Biochemist: The target is the small subunit of nitrite reductase [NAD(P)H] from Pseudomonadota: MMTGDWLDIGSVDQITPGNARTLPVLGGEEIAIFRTTSGDFHALVNRCPHKHGPLSQGIVHGGVVTCPLHNWNISLKTGEALGEDKGCVPVIPLKVDAGRIFLLRDAVIGKRAA

The starting binder is a nanobody, numbered sequentially along its chain: ELQLVESGGGLVQAGGSLTVSCAASGFEDSYIIMGWSRQAPGKERELVAYIQFDGGIGYEDTVKGRFTISRDNAKNTLYLQMNSLKPEDTAMYYCARQDIGKWQPTYWGQGTQVTVSG

This is the structural model for those sequences.
């Protein structure tokens, strides 16, 4: 079921390398969309596994974001806390095509199907 | 300035029907999702139904078959027809709008109360 509708959420130019933006979600927690310093894109639920800090406000370096509250390092690719920390953040499927960023429709809506 | 104003709430007996409406001050030509969420006392707000720019519609499982979302683009009005109402449907019902790709917060109305007795 990874062939669901992809929704165009905006241009890659709207997120500068090393930074993130948040996308509101009707039915759930907002999404943080990160652009690494090398230009790659990743999307995670915008909540650190520890104390729910906003990952979008963290420091992006390599493939990692450092949570602003307690400096947990979270893999942007897997959503997993690195090192000796435990926890993970849901990874949101994302693709880039022709300079545009796409997320799956269900992720953008935030529907929590039963 | 975007405004979302809900109306049509009230007290209704279990098994009854009610339609709530949401008047928007502007449906800009945009990539949007509109929906209804509800919040009962002591509970988190939950998405009940949504309708997308392309006509795609979805419902929360406990309301499927009983609730119908629709919109009238000429009147910039979103509707939720609620049939076979149950006491657990009692909640404040909020109209919501999300503009995809504009990175703006979700817009919420002030809500309209639906109370189902019995």
């Amino acid at each position: 079921m990874m062939t669901g509708d992809w929704l165009d959420i905006g241009s890659v130019d709207q997120i500068t390398p090393g930074n993130a933006r948040t996308l509101p979600v009707l039915g759930g927690e907002e999404i943080a969309i990160f652009r690494t310093t090398s230009g790659d894109f990743h999307a995670l639920v915008n909540r650190c596994p520890h104390k729910h800090g906003p990952l979008s406000q963290g420091i992006v370096h390599g493939g990692v974001v450092t949570c602003p509250l307690h400096n947990w390092n979270i893999s942007l690719k897997t959503g997993e806390a690195l090192g000796e920390d435990k926890g993970c953040v849901p990874v949101i499927p994302l693709k880039v095509d022709a300079g545009r960023i796409f997320l799956l429709r269900d992720a953008v809506i935030g529907k929590r199907a039963a | 300035e975007l405004q979302l104003v809900e109306s049509g709430g009230g007290l209704v007996q279990a098994g009854g029907s009610l339609t709530v409406s949401c008047a928007a001050s502007g449906f800009e030509d945009s990539y949007i999702i509109m929906g209804w969420s509800r919040q009962a006392p002591g509970k988190e707000r939950e998405l009940v139904a949504y309708i997308q720019f392309d006509g795609g519609i979805g419902y929360e499982d406990t309301v499927k078959g009983r609730f119908t979302i629709s919109r009238d683009n000429a009147k910039n009005t979103l509707y939720l027809q609620m049939n076979s109402l149950k006491p657990e449907d009692t909640a404040m019902y909020y109209c919501a709008r999300q503009d995809i790709g504009k990175w703006q917060p979700t817009y919420w109305g002030q809500g309209t109360q639906v109370t189902v007795s019995g």

Where do they meet?

Structural biologist: The structures and outcomes I describe come from a computational model, so they are plausible predictions that no measurement has confirmed. The site on the target includes the strand from Leu7 to Ile9, Gln14, a strand and loop from Arg21 to Gly27, and a helix bearing Arg105, Val108 and Ile109.

Biochemist: What does D54N, in the binder's CDR2, do?

Structural biologist: Predicted affinity decreases. Binder Asp54 forms a salt bridge with target Arg105, while the asparagine design has no reliable pose. The side chains are similar in size, so the lost charge is the likely cause.

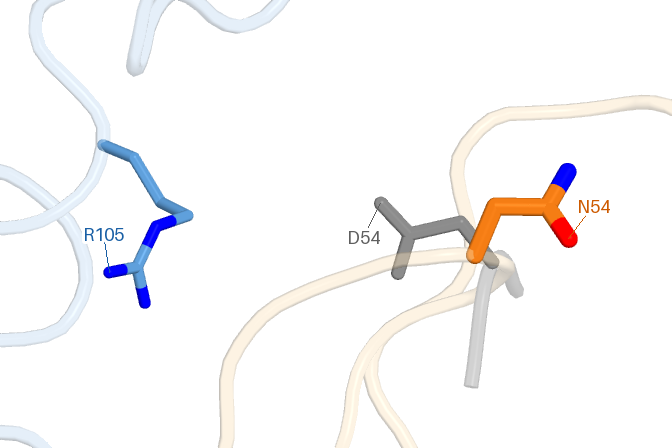
D54N beside target Arg105, with the old side chain gray, the new one orange and the target's residues blue. The close-ups each come from a single predicted structure, whose polar contacts are dashed; the discussion ignores those that don't recur across predictions.

Biochemist: And A96Y, at the base of CDR3?

Structural biologist: It is strongly disfavored by the calculation. Binder Ala96 only grazes target Leu26, and with tyrosine the nanobody's placement becomes uncertain. There may be no room for a ring.

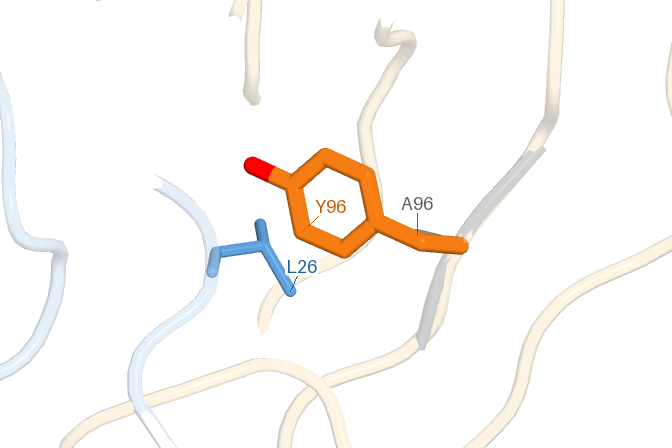
A96Y laid onto the earlier design's pose, near target Leu26.

Biochemist: How about I33Y in CDR1?

Structural biologist: That is predicted to be very damaging. The binder's Ile33 rests against target Ile109, and no convincing complex emerges with tyrosine. A compact aliphatic group probably fits this hydrophobic contact better than a long aromatic one.

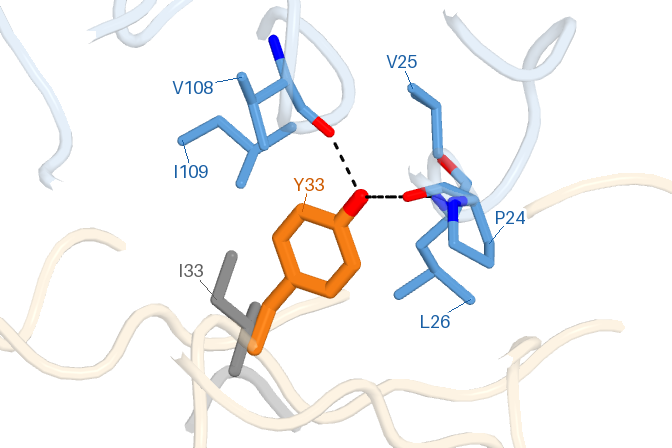
I33Y with target Pro24, Val25, Leu26, Val108 and Ile109.

Biochemist: What happens with Y50F in CDR2 plus W103P in CDR3?

Structural biologist: The design is far inferior by the score and has no dependable pose. In the incumbent, Tyr50 leans on target Ile109, while Trp103 hydrogen-bonds to target Gln14 and lies against the target's Arg21, Thr22, Leu23 and Ile33. Proline removes that broad ring and constrains the backbone, which looks more drastic than losing a hydroxyl, but this design cannot separate the edits.

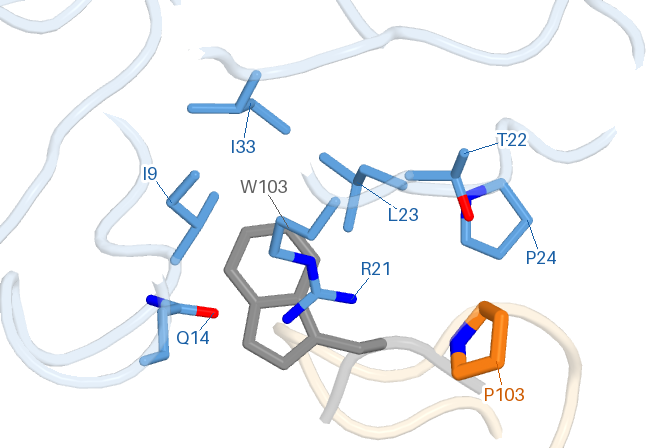
W103P amid target Gln14, Arg21, Thr22, Leu23 and Ile33.

Biochemist: And W103N alone?

Structural biologist: Predicted affinity decreases sharply, and the model cannot settle on a binding mode. Asparagine could in principle hydrogen-bond to target Gln14, so I infer that tryptophan's large nonpolar surface matters.

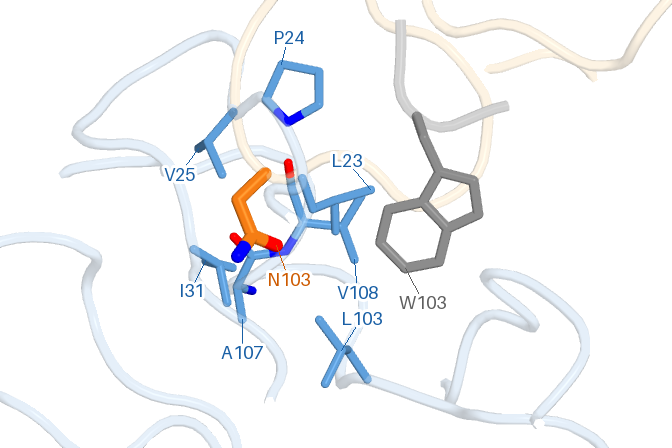
W103N laid onto the earlier design's pose, with target Leu23, Pro24, Val25 and Val108.

Biochemist: What about T106L, later in CDR3?

Structural biologist: This edit is predicted to be advantageous, and the design becomes the incumbent. Binder Thr106 merely brushes target Pro24, Val25 and Leu26, whereas leucine nestles against Pro24 and Leu26. A larger, nonpolar side chain plausibly suits this hydrophobic loop. Binder Gln98 also gains a hydrogen bond to the backbone of target Val108.

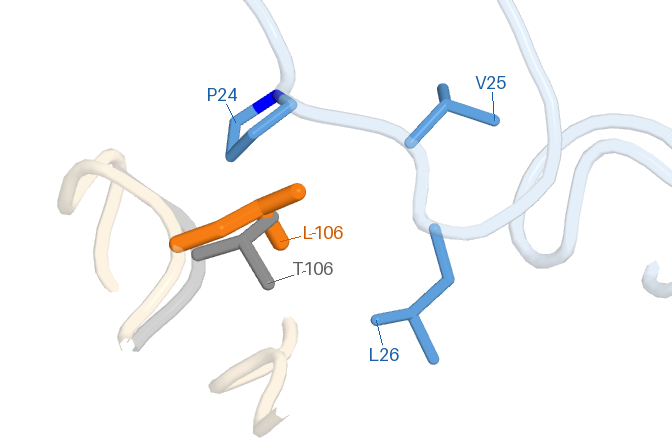
T106L beside target Pro24, Val25 and Leu26.

Biochemist: How does I100K, also in CDR3, compare?

Structural biologist: It is inferior by the score, so isoleucine stays. Binder Ile100 contacts target Ile9, while lysine lies against Asp8 without a salt bridge. The binder's Ile32 and Leu47 gain hydrophobic contacts, but its Tyr31 and Gln98 lose hydrogen bonds to the target backbone at Asp8 and Pro24, respectively. Those losses may outweigh the gains.

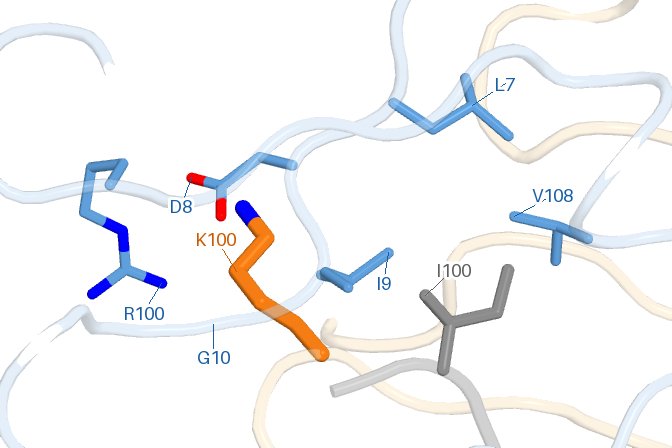
I100K with target Leu7, Asp8, Ile9 and Val108.

Biochemist: And A96M together with W103Y?

Structural biologist: The calculation strongly disfavors the pair. Tyrosine is aromatic but smaller than the tryptophan covering target Arg21 to Leu23, and methionine adds bulk near target Leu26. Either could be responsible, and the pose is too uncertain to say which.

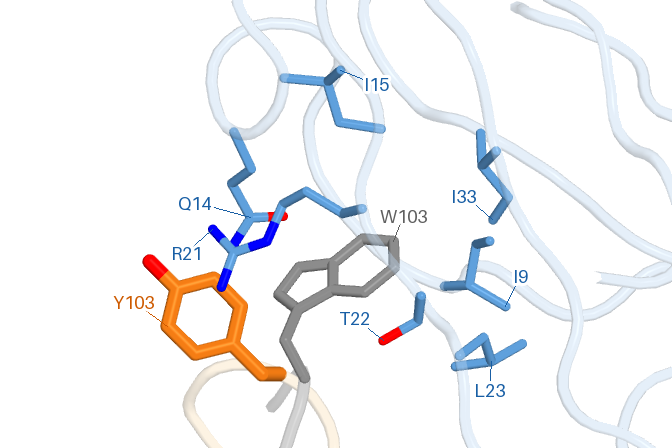
W103Y laid onto the earlier design's pose, with target Ile9, Gln14, Arg21 and Leu23.

Biochemist: What does Q52D do in CDR2?

Structural biologist: It is predicted to be tolerated, with no real gain, so the incumbent stands. Binder Gln52 touches target Arg105 and Ile109. Aspartate trades that packing for a salt bridge to Arg105, and binder Gln98 loses its bond to target Val108. These changes may cancel out.

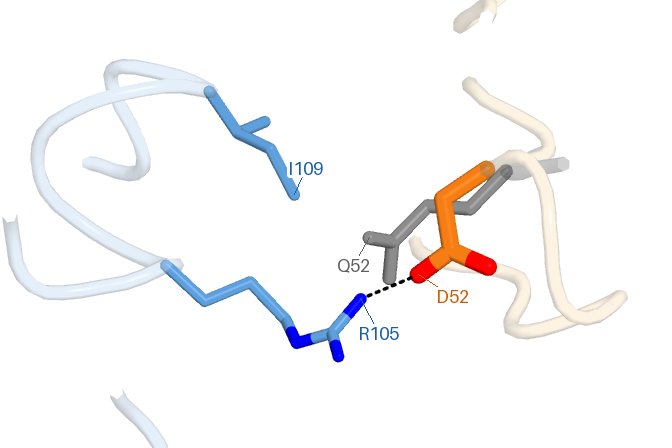
Q52D near target Arg105 and Ile109.

Biochemist: How about Y31R in CDR1 with W103R?

Structural biologist: Predicted affinity decreases steeply, with no trustworthy pose. The design gives up both Tyr31, which bonds to the backbone of target Asp8, and Trp103. A flexible cation seems a poor replacement for tryptophan beside target Arg21, though both edits may contribute.

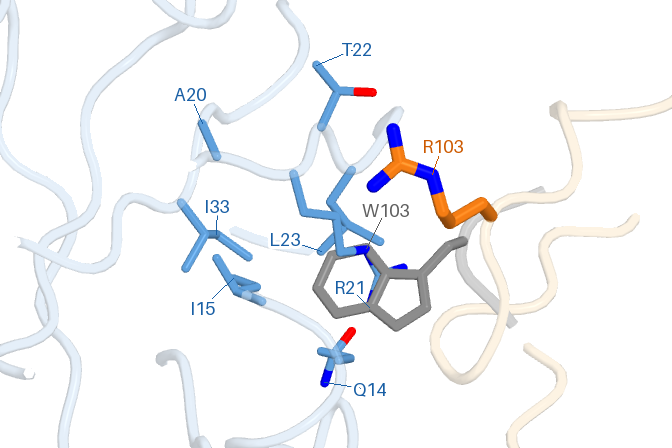
W103R with target Gln14, Arg21, Thr22 and Leu23.

Biochemist: And Q52D combined with Q104S in CDR3?

Structural biologist: That design is level by the score and is not kept. Binder Asp52 again pairs with target Arg105, and serine, like the glutamine it replaces, only skims target Pro24.

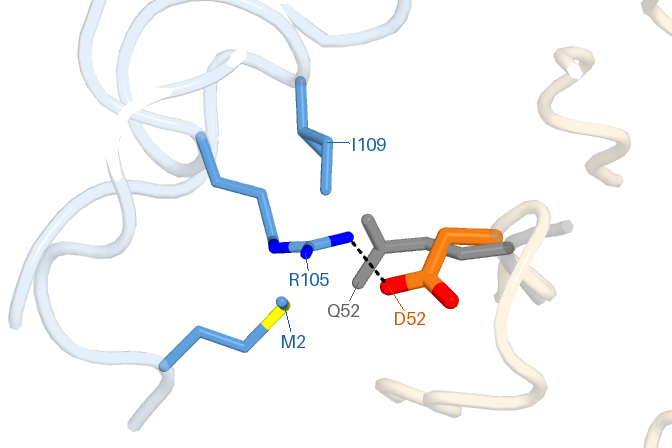
Q52D with target Met2, Arg105 and Ile109.

Biochemist: What about G56Y in CDR2 combined with Q104S?

Structural biologist: It is superior by the score, and both edits enter the incumbent. Binder Gly56 has no lasting contact, but tyrosine lies against target Arg105, where a ring could offer a cation–pi interaction. The binder's Leu47, Gln98 and Trp108 also gain contacts with target Ile109, Val25 and Leu26, respectively. Binder Ser104 remains peripheral and brings no gain alongside Q52D, so tyrosine is the likelier contributor, although it never appears alone.

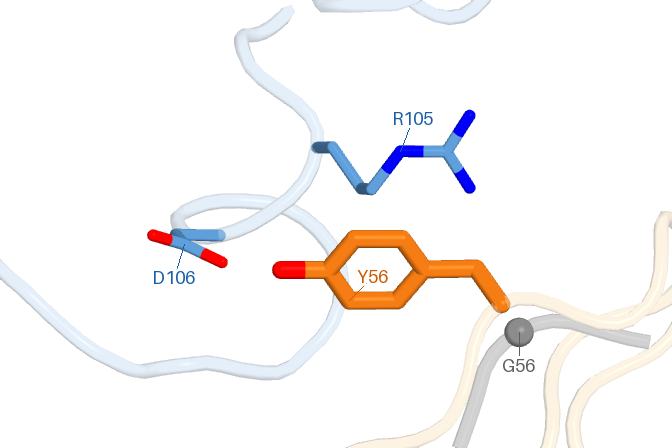
G56Y beside target Arg105 and Asp106.

Biochemist: How do Q98I and K102D fare together in CDR3?

Structural biologist: They are predicted to be severely damaging, leaving the pose unresolved. Binder Gln98 hydrogen-bonds to the target backbone at Pro24, Leu26 and Val108, which an isoleucine side chain cannot do. Binder Lys102 has no persistent partner, but reversing its charge could also matter.

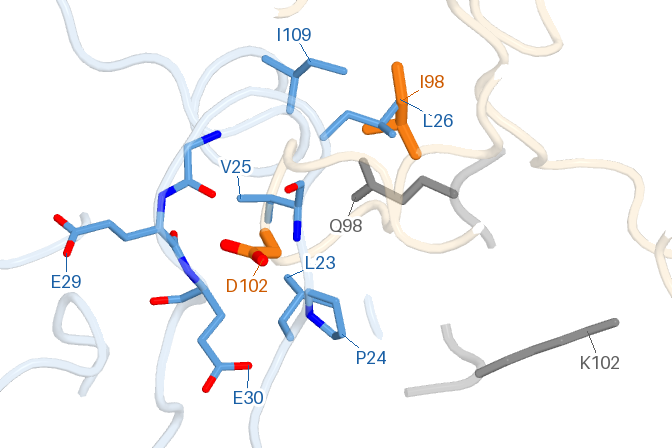
Q98I and K102D laid onto the earlier design's pose, with target Pro24, Leu26, Glu29 and Glu30.

Biochemist: And I32L in CDR1?

Structural biologist: It is disfavored by the calculation. Neither side chain steadily touches the target, so direct contacts do not explain it. Binder Gln52 gains a backbone bond to target Arg105, but the binder's Tyr31, Ile33 and Gln98 each lose an interaction, perhaps because the loop shifts.

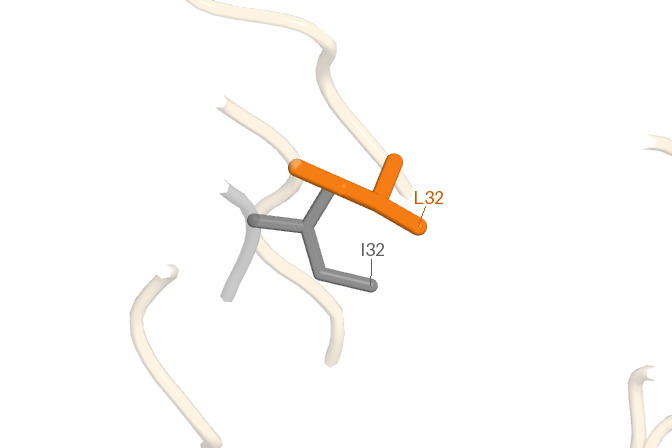
I32L, with no target residue close enough to be drawn.

Biochemist: What about Q52D with G58D, both in CDR2?

Structural biologist: The design is far inferior by the score. Binder Asp52 replaces glutamine's hydrogen bond to target Arg105 with a salt bridge, and Asp58 pairs with target Lys111, where glycine has no stable contact. However, binder Leu47 loses target Ile109, and binder Gln98 loses its packing against target Val25 and its bond to Leu26. Since Q52D is tolerated earlier, I suspect either Asp58 or a poor fit between Asp52 and the newer Tyr56.

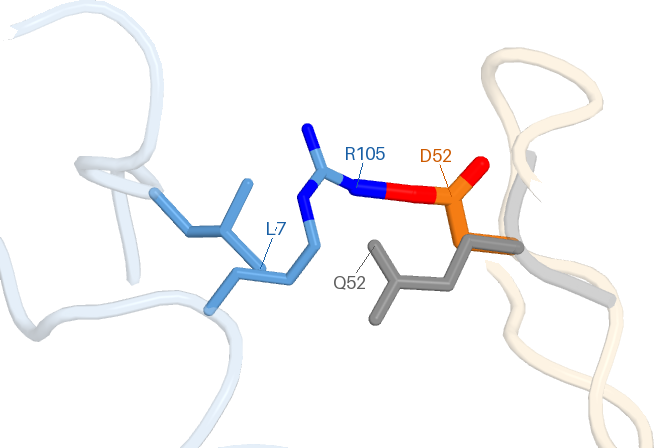
Q52D with target Leu7 and Arg105.

Biochemist: And Y31F in CDR1?

Structural biologist: Predicted affinity decreases. Binder Tyr31 rests on target Asp8 and bonds to its backbone, while phenylalanine holds no steady contact, suggesting that the hydroxyl anchors the ring. Binder Gly101 gains a bond to target Gln14, but binder Trp108 loses touch with target Leu26.

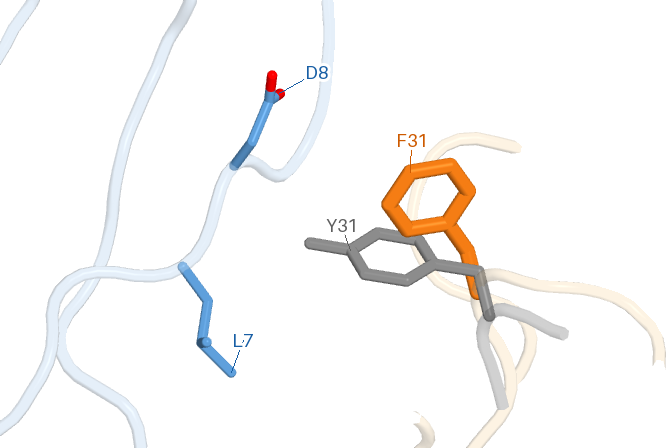
Y31F beside target Leu7 and Asp8.

Biochemist: Which design is best overall?

Structural biologist: The one carrying G56Y, Q104S and T106L, which is far superior to the start by the score and has a moderately confident predicted interface: ELQLVESGGGLVQAGGSLTVSCAASGFEDSYIIMGWSRQAPGKERELVAYIQFDGYIGYEDTVKGRFTISRDNAKNTLYLQMNSLKPEDTAMYYCARQDIGKWSPLYWGQGTQVTVSG

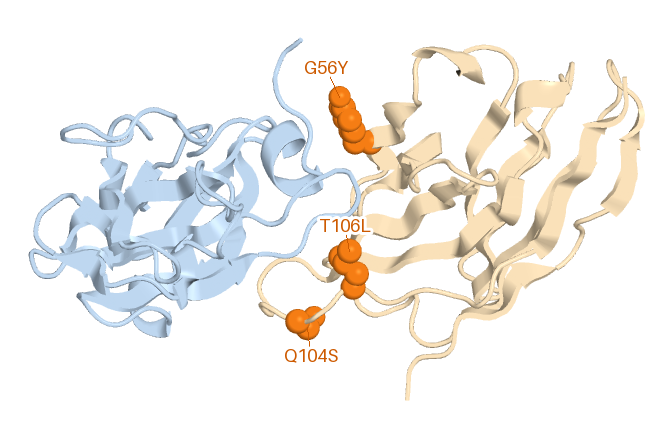
The final complex, with the target pale blue, the binder pale orange and the side chains that differ from the start as orange spheres.

Biochemist: So what does this target want from a binder?

Structural biologist: The predictions favor tryptophan at binder position 103, against target Gln14 and Arg21 to Leu23, and a nonpolar leucine at 106, against target Pro24 to Leu26. Around target Arg105 they favor a negative charge at binder position 54 and probably an aromatic ring at 56, while 52 can take glutamine or, in some settings, aspartate. They also favor side chains that bond to the target backbone, namely Tyr31 and probably Gln98, along with isoleucines at binder positions 32, 33 and 100.

They disfavor bulky rings at binder positions 33 and 96, lysine at 100, and every design here that replaces Trp103. Extra salt bridges appear to be a poor trade when existing packing and backbone hydrogen bonds are lost with them.